# Side-chain replacements in a minibinder for rubrerythrin

The target is rubrerythrin from Rhodospirillales.

Target sequence: MRMDTVSPMDTLEDFIAHAIALEEDSAIRFDDMADALDVHQNHEVTVLFRKMAHFSRLHLAEAQKLAEGLTLPRFKPWEYKWPQAEPPETPELDATHYLMTPHHALVMALESEKRGHAYYAGLAQSHANARIRELAQEFAEEEAEHVALLEAMMAKYPAPPADWDEDMDPPVSVD

Starting binder, the first template: PTRAERIAELADDLRRDLEAVQATGDKIALFRLLRRMADRMRDIFRGGATNEDLEPVYAVAIQFLPKAQIRQMYRYAQR

The two are predicted to dock like this:
């Protein structure tokens, strides 16, 4: 299936509405994960997640500024046109996040940010609309910076030894 | 019970439980509630319901939750 034949972002308004939702979801997800890790007094990863939530809110504000003067579609949750069954970034619903190791939390965050990067990079590469390609490229570059930050932090928090089954519903491996 | 009755019961349960959780501010209880509701929504979807059939659940959720959490609940229900 070609990207342009499944292009759910036909208009600039559609693209901006999806970007707003993505950044809203990301900001809440990072704050929720930071809250969970703070209970375990993991300050370094907690601080990173607070910073990531802040970055998502800056991107949200940028997307909202782009929306000035436009009439955006009002999508119900099931009306979004993500290229796959799940959105690029998965919000947290499972209370077991409060029992996660820093490594597990970083793996989940990294997978989410890589999906967000792939989403924007795909639009930047092949979308028919030049303005959307330009904006998607800018957003993809920002997502790549987030991925790099998470990878650097994950190097400090490697997988726990020999207890592989604590990760009951792991995200798809980024590798 | 009919599908419509199951959806109406789910919406009523969601409203009651969100009111209770909101009063406490207990974030873990909120996550557990949303997970349980999403599981019930999933069963209804697997029975053949459309997203439009579950609009009464959305109508309750928007009164209590940020849009991001509503999107999360629906996405989890469709896994």
């Amino acid at each position: 299936m070609r990207m342009d034949t499944v292009s759910p972002m036909d208009t600039l308004e559609d693209f901006i509405a999806h970007a707003i939702a993505l950044e809203e979801d990301s900001a809440i997800r990072f704050d929720d994960m930071a809250d969970a890790l703070d209970v375990h007094q993991n300050h370094e990863v907690t601080v990173l997640f607070r910073k990531m939530a802040h970055f998502s809110r800056l991107h949200l504000a940028e997307a909202q500024k782009l929306a000035e003067g436009l009439t955006l579609p009002r999508f119900k949750p099931w009306e979004y046109k993500w290229p796959q069954a799940e959105p690029p970034e998965t919000p947290e619903l499972d209370a077991t996040h409060y029992l996660m190791t820093p490594h597990h939390a970083l793996v989940m965050a990294l997978e989410s940010e890589k999906r967000g990067h792939a989403y924007y990079a795909g639009l930047a590469q092949s979308h028919a609309n030049a303005r959307i390609r330009e904006l998607a490229q800018e957003f993809a570059e920002e997502e790549a910076e987030h991925v790099a930050l998470l990878e650097a932090m994950m190097a400090k928090y490697p997988a726990p030894p020999a207890d592989w089954d604590e990760d009951m519903d792991p995200p798809v491996s980024v590798d | 019970p009919t599908r419509a009755e199951r959806i109406a019961e789910l919406a009523d349960d969601l409203r009651r439980d969100l009111e209770a959780v909101q009063a406490t501010g207990d974030k873990i209880a909120l996550f557990r509630l949303l997970r349980r509701m999403a599981d019930r929504m999933r069963d209804i979807f697997r029975g053949g319901a459309t997203n439009e059939d579950l609009e009464p659940v959305y109508a309750v959720a928007i009164q209590f939750l940020p849009k991001a959490q509503i999107r999360q609940m629906y996405r989890y229900a469709q896994r």

All structures and effects here are computed predictions, and none has been confirmed by experiment.

## Phe31 to Leu, Tyr58 to Arg

The binder's Phe31 rests against the target's Asp32 and Ala95, and Tyr58 against the target's Lys76, Pro77 and Trp78. What happens with Leu and Arg in their place?

Result: The mutant is predicted to destabilize the complex greatly, leaving no reliable pose. Arg58 might repel the target's Lys76, but there are no contacts to check.

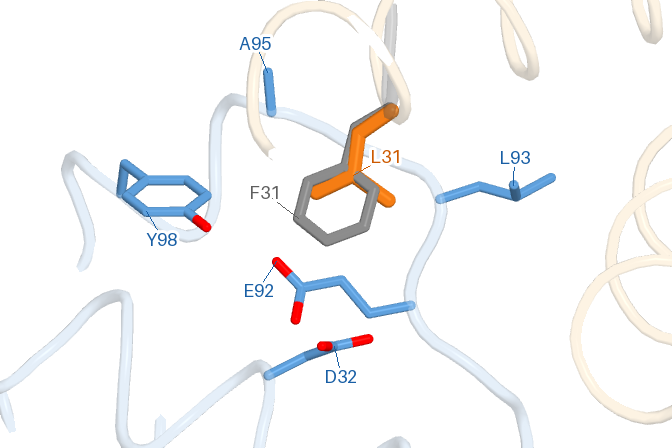
Phe31 to Leu, overlaid on the template's pose near target Asp32 and Ala95, with the old side chain gray, the new one orange and target residues blue. These views use one predicted model apiece and draw its polar contacts as dashes; the text goes by what most predictions agree on, which may be fewer bonds.

## Phe31 to Leu, Ala38 to Val, Arg79 to Glu

Ala38 and Arg79 only graze the target, at Leu93 and Thr90 respectively. How does replacing them along with Phe31 turn out?

Result: Strong destabilization is predicted, again without a dependable pose. Leu31 is common to both mutants so far, but is never tested alone.

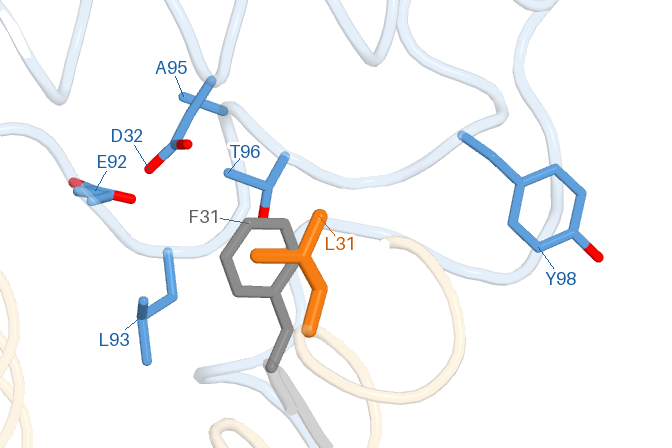
Phe31 to Leu, beside target Asp32, Leu93 and Ala95.

## Asn51 to His, Lys67 to Ala

Asn51, in helix 3, lies against the target's Trp78, while Lys67, in helix 4, sits near the target's Arg74. What do His and Ala do here?

Result: The pair is predicted to stabilize the complex, and this mutant becomes the template. His51 still meets Trp78, and Ala67 makes no lasting contact. Removing a repulsion between positive charges may help, as may setting a ring against tryptophan.

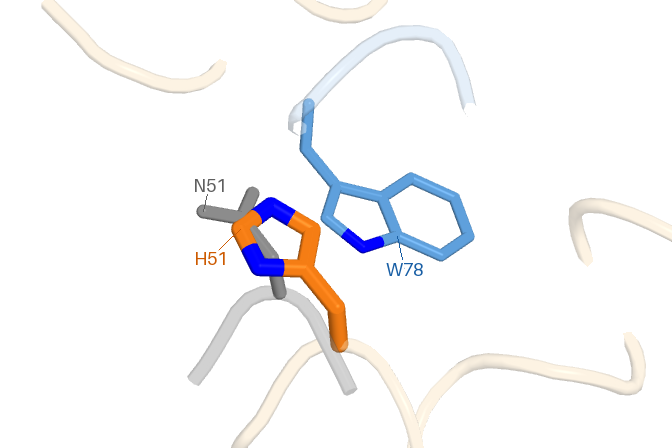
Asn51 to His, next to target Trp78.

## Arg35 to His, Arg71 to Asn

Arg35 forms a salt bridge with the target's Asp94. Arg71 bridges to the target's Glu24 and Asp25 and lies along Ala21, Pro77 and Tyr80. What follows when both are replaced?

Result: Predicted stability falls, so the template stays. His35 and Asn71 merely brush the target, probably lacking the length and charge to pair with its acids.

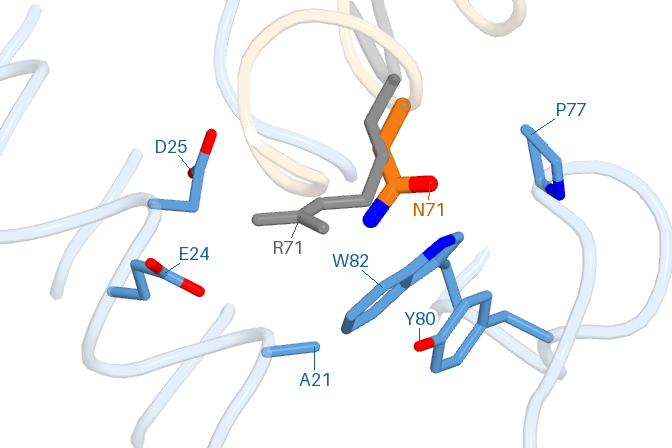
Arg71 to Asn, among target Glu24, Asp25, Pro77 and Tyr80.

## Glu55 to Ile, Ile70 to Leu

Glu55 pairs with the target's Lys76, and Ile70 lightly touches the target's Pro77. How does the binder fare with Ile and Leu?

Result: These replacements are predicted to destabilize the complex severely. Leu70 settles against Pro77, but Ile55 cannot form the salt bridge, and the binder's Tyr58 loses Lys76 and Pro77. The added packing apparently cannot repay those losses.

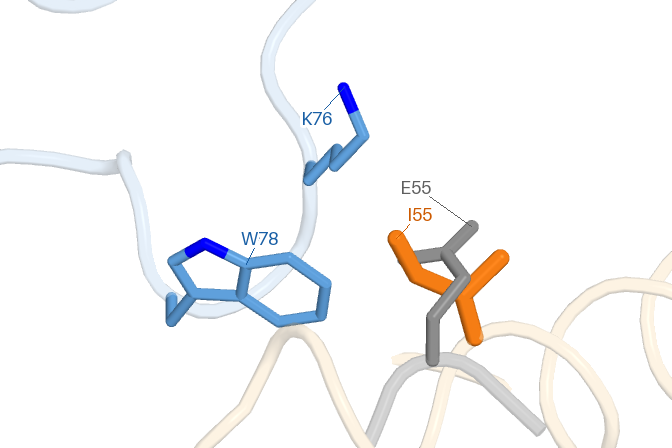
Glu55 to Ile, near target Lys76 and Trp78.

## His51 to Trp, Tyr74 to Asp

Both His51 and Tyr74 lean on the target's Trp78, and Tyr74 also covers its Pro77. What is the effect of enlarging one ring and exchanging the other for an acid?

Result: A large predicted destabilization leaves the pose uncertain. Asp may be costly to bury against these nonpolar rings, or Trp51 may be too bulky.

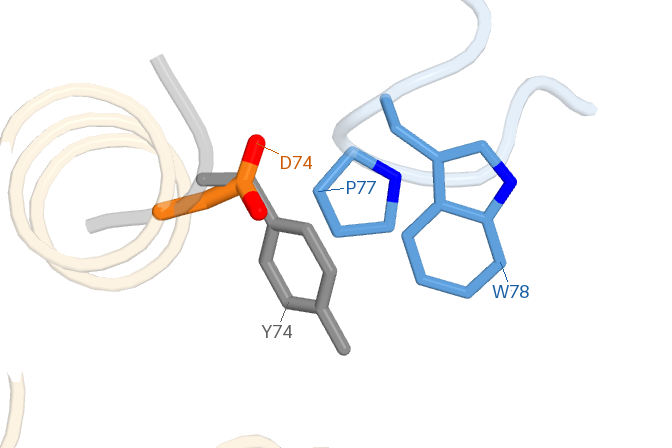
Tyr74 to Asp, facing target Pro77 and Trp78.

## Glu55 to Met, Tyr58 to Ala, Arg75 to Lys

Glu55 and Tyr58 both contact the target's Lys76, while Arg75 bridges to the target's Asp25 and touches Ala85. What do Met, Ala and Lys bring?

Result: The complex is predicted to be far less stable, with no trustworthy pose. Lys keeps the charge at 75, so the missing acid and ring seem likelier causes.

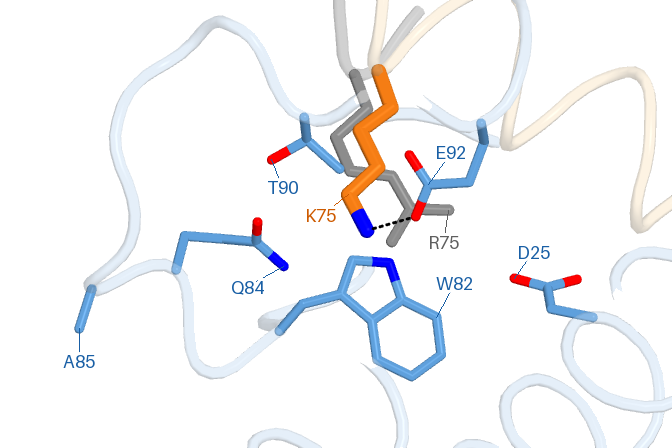
Arg75 to Lys, near target Asp25 and Ala85.

## Lys27 to Tyr, Arg32 to His

In helix 2, Lys27 pairs with the target's Asp35, and Arg32 skims the target's Tyr98. How do rings behave at these positions?

Result: This combination is predicted to destabilize the complex. Tyr27 lies on the target's Asp32, Asp35 and Ala36, and His32 on Thr96, but the salt bridge is gone. Positive charge may suit this acidic surface better.

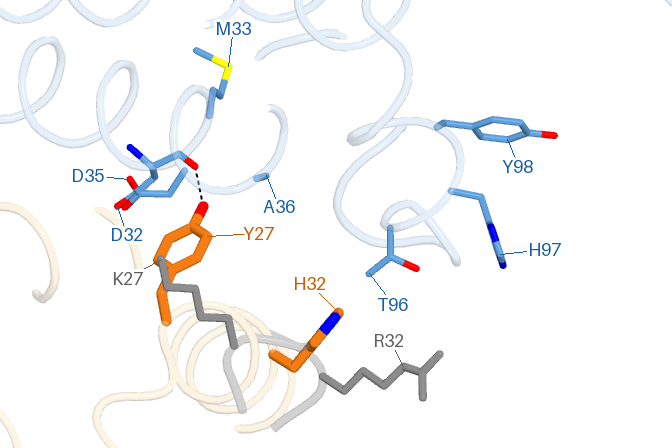
Lys27 to Tyr and Arg32 to His, with target Asp32, Asp35 and Thr96.

## Phe31 to Lys, Ile62 to Glu

In the current template, Phe31 rests on the target's Leu93 and Asp94, and Ile62 has no consistent partner. What happens when both become charged?

Result: The mutant is predicted to stabilize the complex and takes over as the template. Lys31 pairs with the target's Asp32 and Glu62 with its Arg74, although Lys27 loses its bridge to Asp35. Matching the local charges probably helps, but neither replacement can be credited separately.

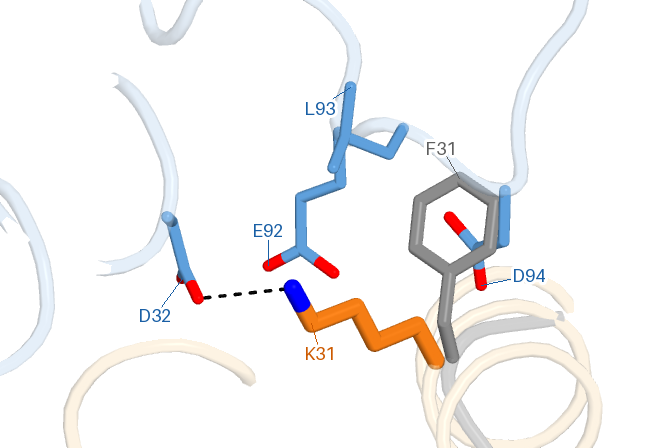
Phe31 to Lys, superposed near target Asp32, Leu93 and Asp94.

## Leu33 to Ile, Tyr58 to Phe, Arg71 to Gln

Leu33 has no regular target contact, Tyr58 spans the target's Lys76, Pro77 and Trp78, and Arg71 holds the target's Glu24 and Asp25. How does this trio of replacements fare?

Result: Predicted stability drops sharply. Ile33 stays clear of the target, and Phe58 keeps Pro77 and Trp78. Neutral Gln71 loses its salt bridges and a hydrogen bond to the target's Ala21 backbone, making it the likeliest cause.

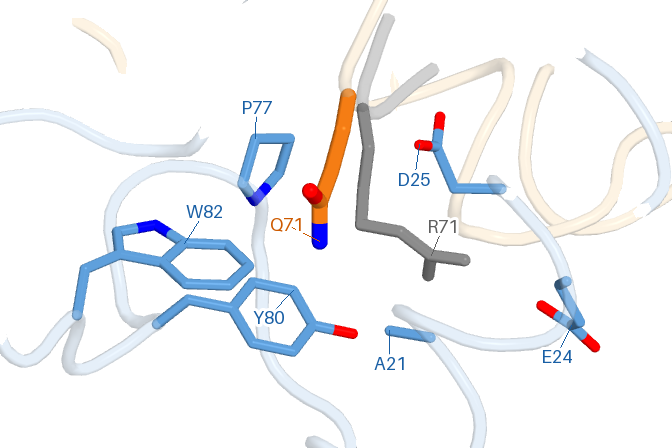
Arg71 to Gln, with target Ala21, Glu24, Asp25 and Tyr80.

## Ile28 to Val, His51 to Lys

Ile28 now makes no persistent contact, and His51 sits on the target's Trp78. What changes with Val and Lys?

Result: Destabilization is predicted. Lys51 still lies against Trp78, and Val28 grazes the target's Thr96, so the contacts offer no clear explanation.

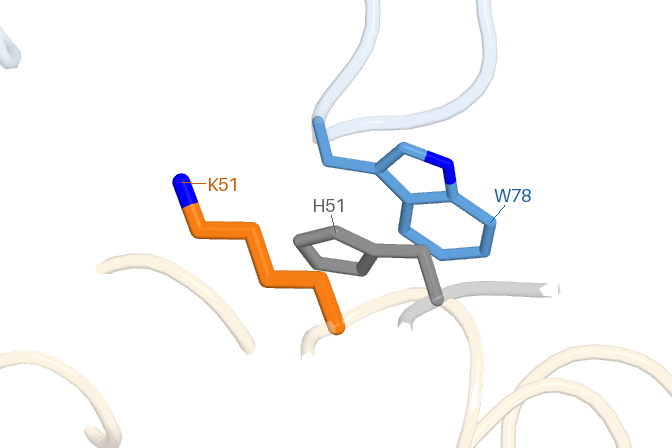
His51 to Lys, beside target Trp78.

## Ala11 to Val, Tyr58 to Phe, Ala59 to Asp

Neither Ala11, in helix 1, nor Ala59 engages the target, though Ala59 neighbors Tyr58, which touches the target's Lys76. What comes of replacing all three?

Result: Together they are predicted to stabilize the complex, giving a new template. Asp59 forms a salt bridge with Lys76, Phe58 keeps Pro77 and Trp78, and Val11 stays out of contact. The binder's Arg32 and Arg35 also gain bridges to the target's Asp94 and Glu92, respectively. The new charge pairs plausibly explain the gain, and Phe58 appears tolerated with Arg71 intact.

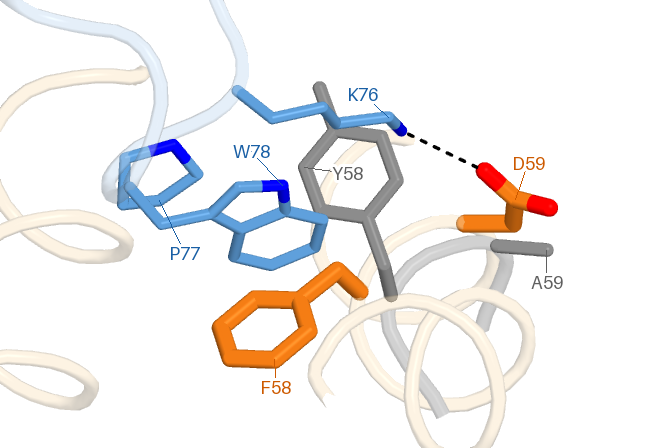
Tyr58 to Phe and Ala59 to Asp, along target Lys76, Pro77 and Trp78.

## Asp59 to Arg, Arg71 to Val

Asp59 pairs with the target's Lys76, and Arg71 with its Glu24 and Asp25. What if the first reverses charge and the second turns nonpolar?

Result: The mutant is predicted to destabilize the complex, and the template is retained. Arg59 finds no partner, while Val71 touches the target's Pro77, Tyr80 and Trp82. Salt bridges vanish at both positions and elsewhere, which likely accounts for the decline.

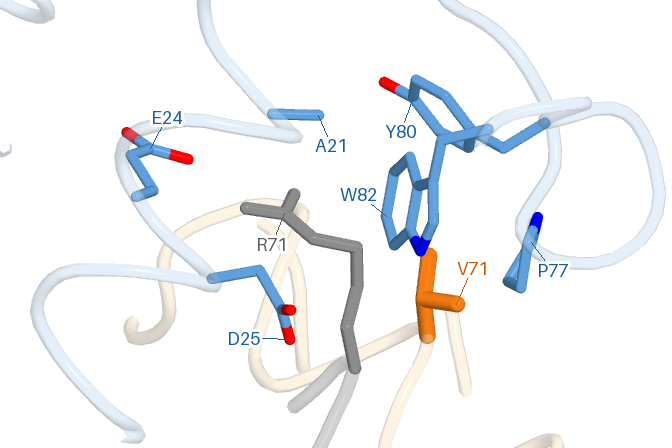
Arg71 to Val, among target Glu24, Asp25, Tyr80 and Trp82.

## Arg71 to Ile, Tyr74 to Leu

Besides its salt bridges, Arg71 hydrogen-bonds to the target's Tyr80, and it shares the target's Pro77 with Tyr74. How do two branched, nonpolar side chains compare?

Result: A less stable complex is predicted. Leu74 preserves contact with Pro77 and Trp78, and Ile71 meets Pro77, Tyr80 and Trp82. Packing alone seems unable to replace the arginine's polar bonds.

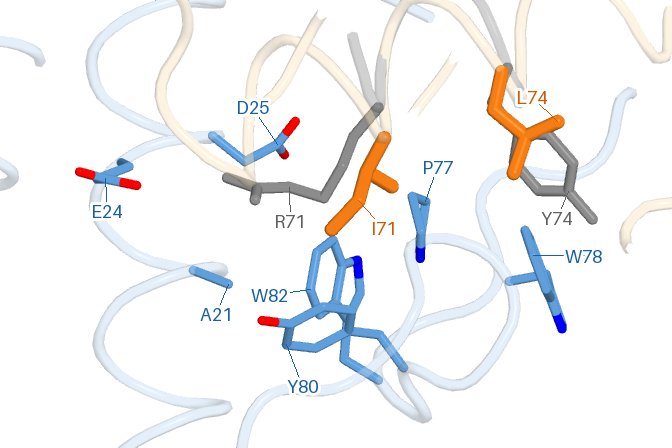
Arg71 to Ile and Tyr74 to Leu, with target Glu24, Asp25, Pro77 and Trp78.

## Arg71 to Tyr, Tyr74 to Val, Tyr76 to Ile

Arg71 and Tyr74 cover the target's Pro77, while Tyr76 hydrogen-bonds to the target's Glu92 and rests on Leu93. What does reworking this stretch of helix 4 do?

Result: It is predicted to destabilize the complex greatly, and the binder shifts. Tyr71 lies on the target's Pro77, Trp78 and Trp82 without salt bridges, Val74 loses contact, and Ile76 keeps only Leu93. The losses probably compound.

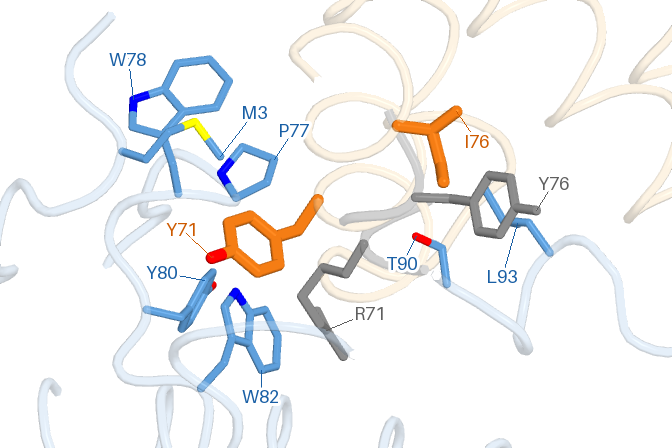
Arg71 to Tyr and Tyr76 to Ile, near target Pro77, Trp78, Trp82 and Leu93.

## Ala68 to Lys, Gln72 to Glu

Ala68 sits against the target's Glu24 and Ile28, and Gln72 hydrogen-bonds to the target's Asp32 and touches Leu93. How are charges received here?

Result: The predicted destabilization is large, and the pose moves. Glu72 puts a negative charge beside Asp32, which loses its bridge to the binder's Lys31. Lys68 touches Glu24 without forming a salt bridge. Repulsion and crowding may both contribute.

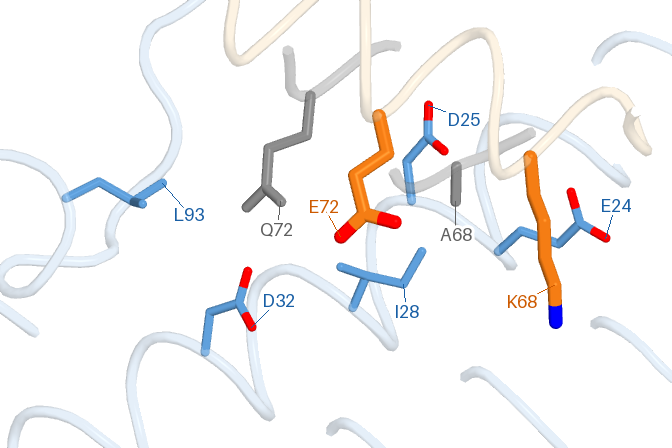
Ala68 to Lys and Gln72 to Glu, facing target Glu24, Ile28 and Asp32.

## The final binder

The best design carries Ala11 to Val, Phe31 to Lys, Asn51 to His, Tyr58 to Phe, Ala59 to Asp, Ile62 to Glu and Lys67 to Ala. Its interface is modelled with confidence, and its complex is predicted to be far more stable than the starting one.

Final sequence: PTRAERIAELVDDLRRDLEAVQATGDKIALKRLLRRMADRMRDIFRGGATHEDLEPVFDVAEQFLPAAQIRQMYRYAQR

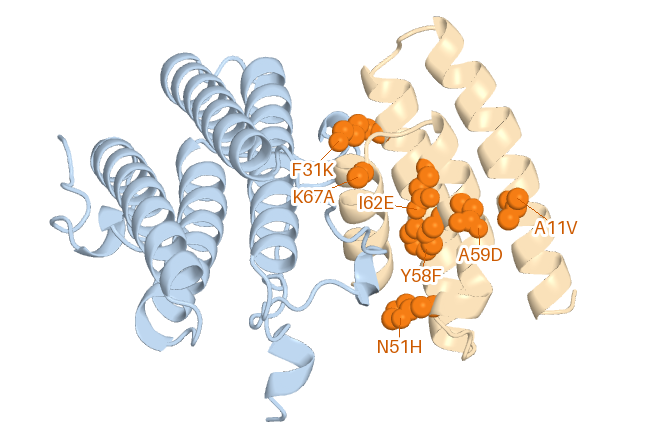
The final complex, with the target pale blue, the binder pale orange and side chains that differ from the start as orange spheres.

## What this target wants

The predictions favor matching charges around a nonpolar patch, though every mutant combines replacements, so individual roles are inferred.

On helix 4, they favor Arg71 and Arg75 facing the target's acidic Glu24, Asp25 and Glu86, a small residue at 68, and neutral hydrogen bonders at 72 and 76. On helix 2, Lys31, Arg32 and Arg35 complement the target's Asp32, Asp94 and Glu92. On helix 3, acids at 55, 59 and 62 suit the target's Lys76. Rings at 51, 58 and 74 cover the target's Trp78, with the latter two also reaching Pro77.

The predictions argue against giving up Arg71, stripping those rings, or placing like charges together, such as an acid by the target's Asp32 or a base by its Arg74 or Lys76.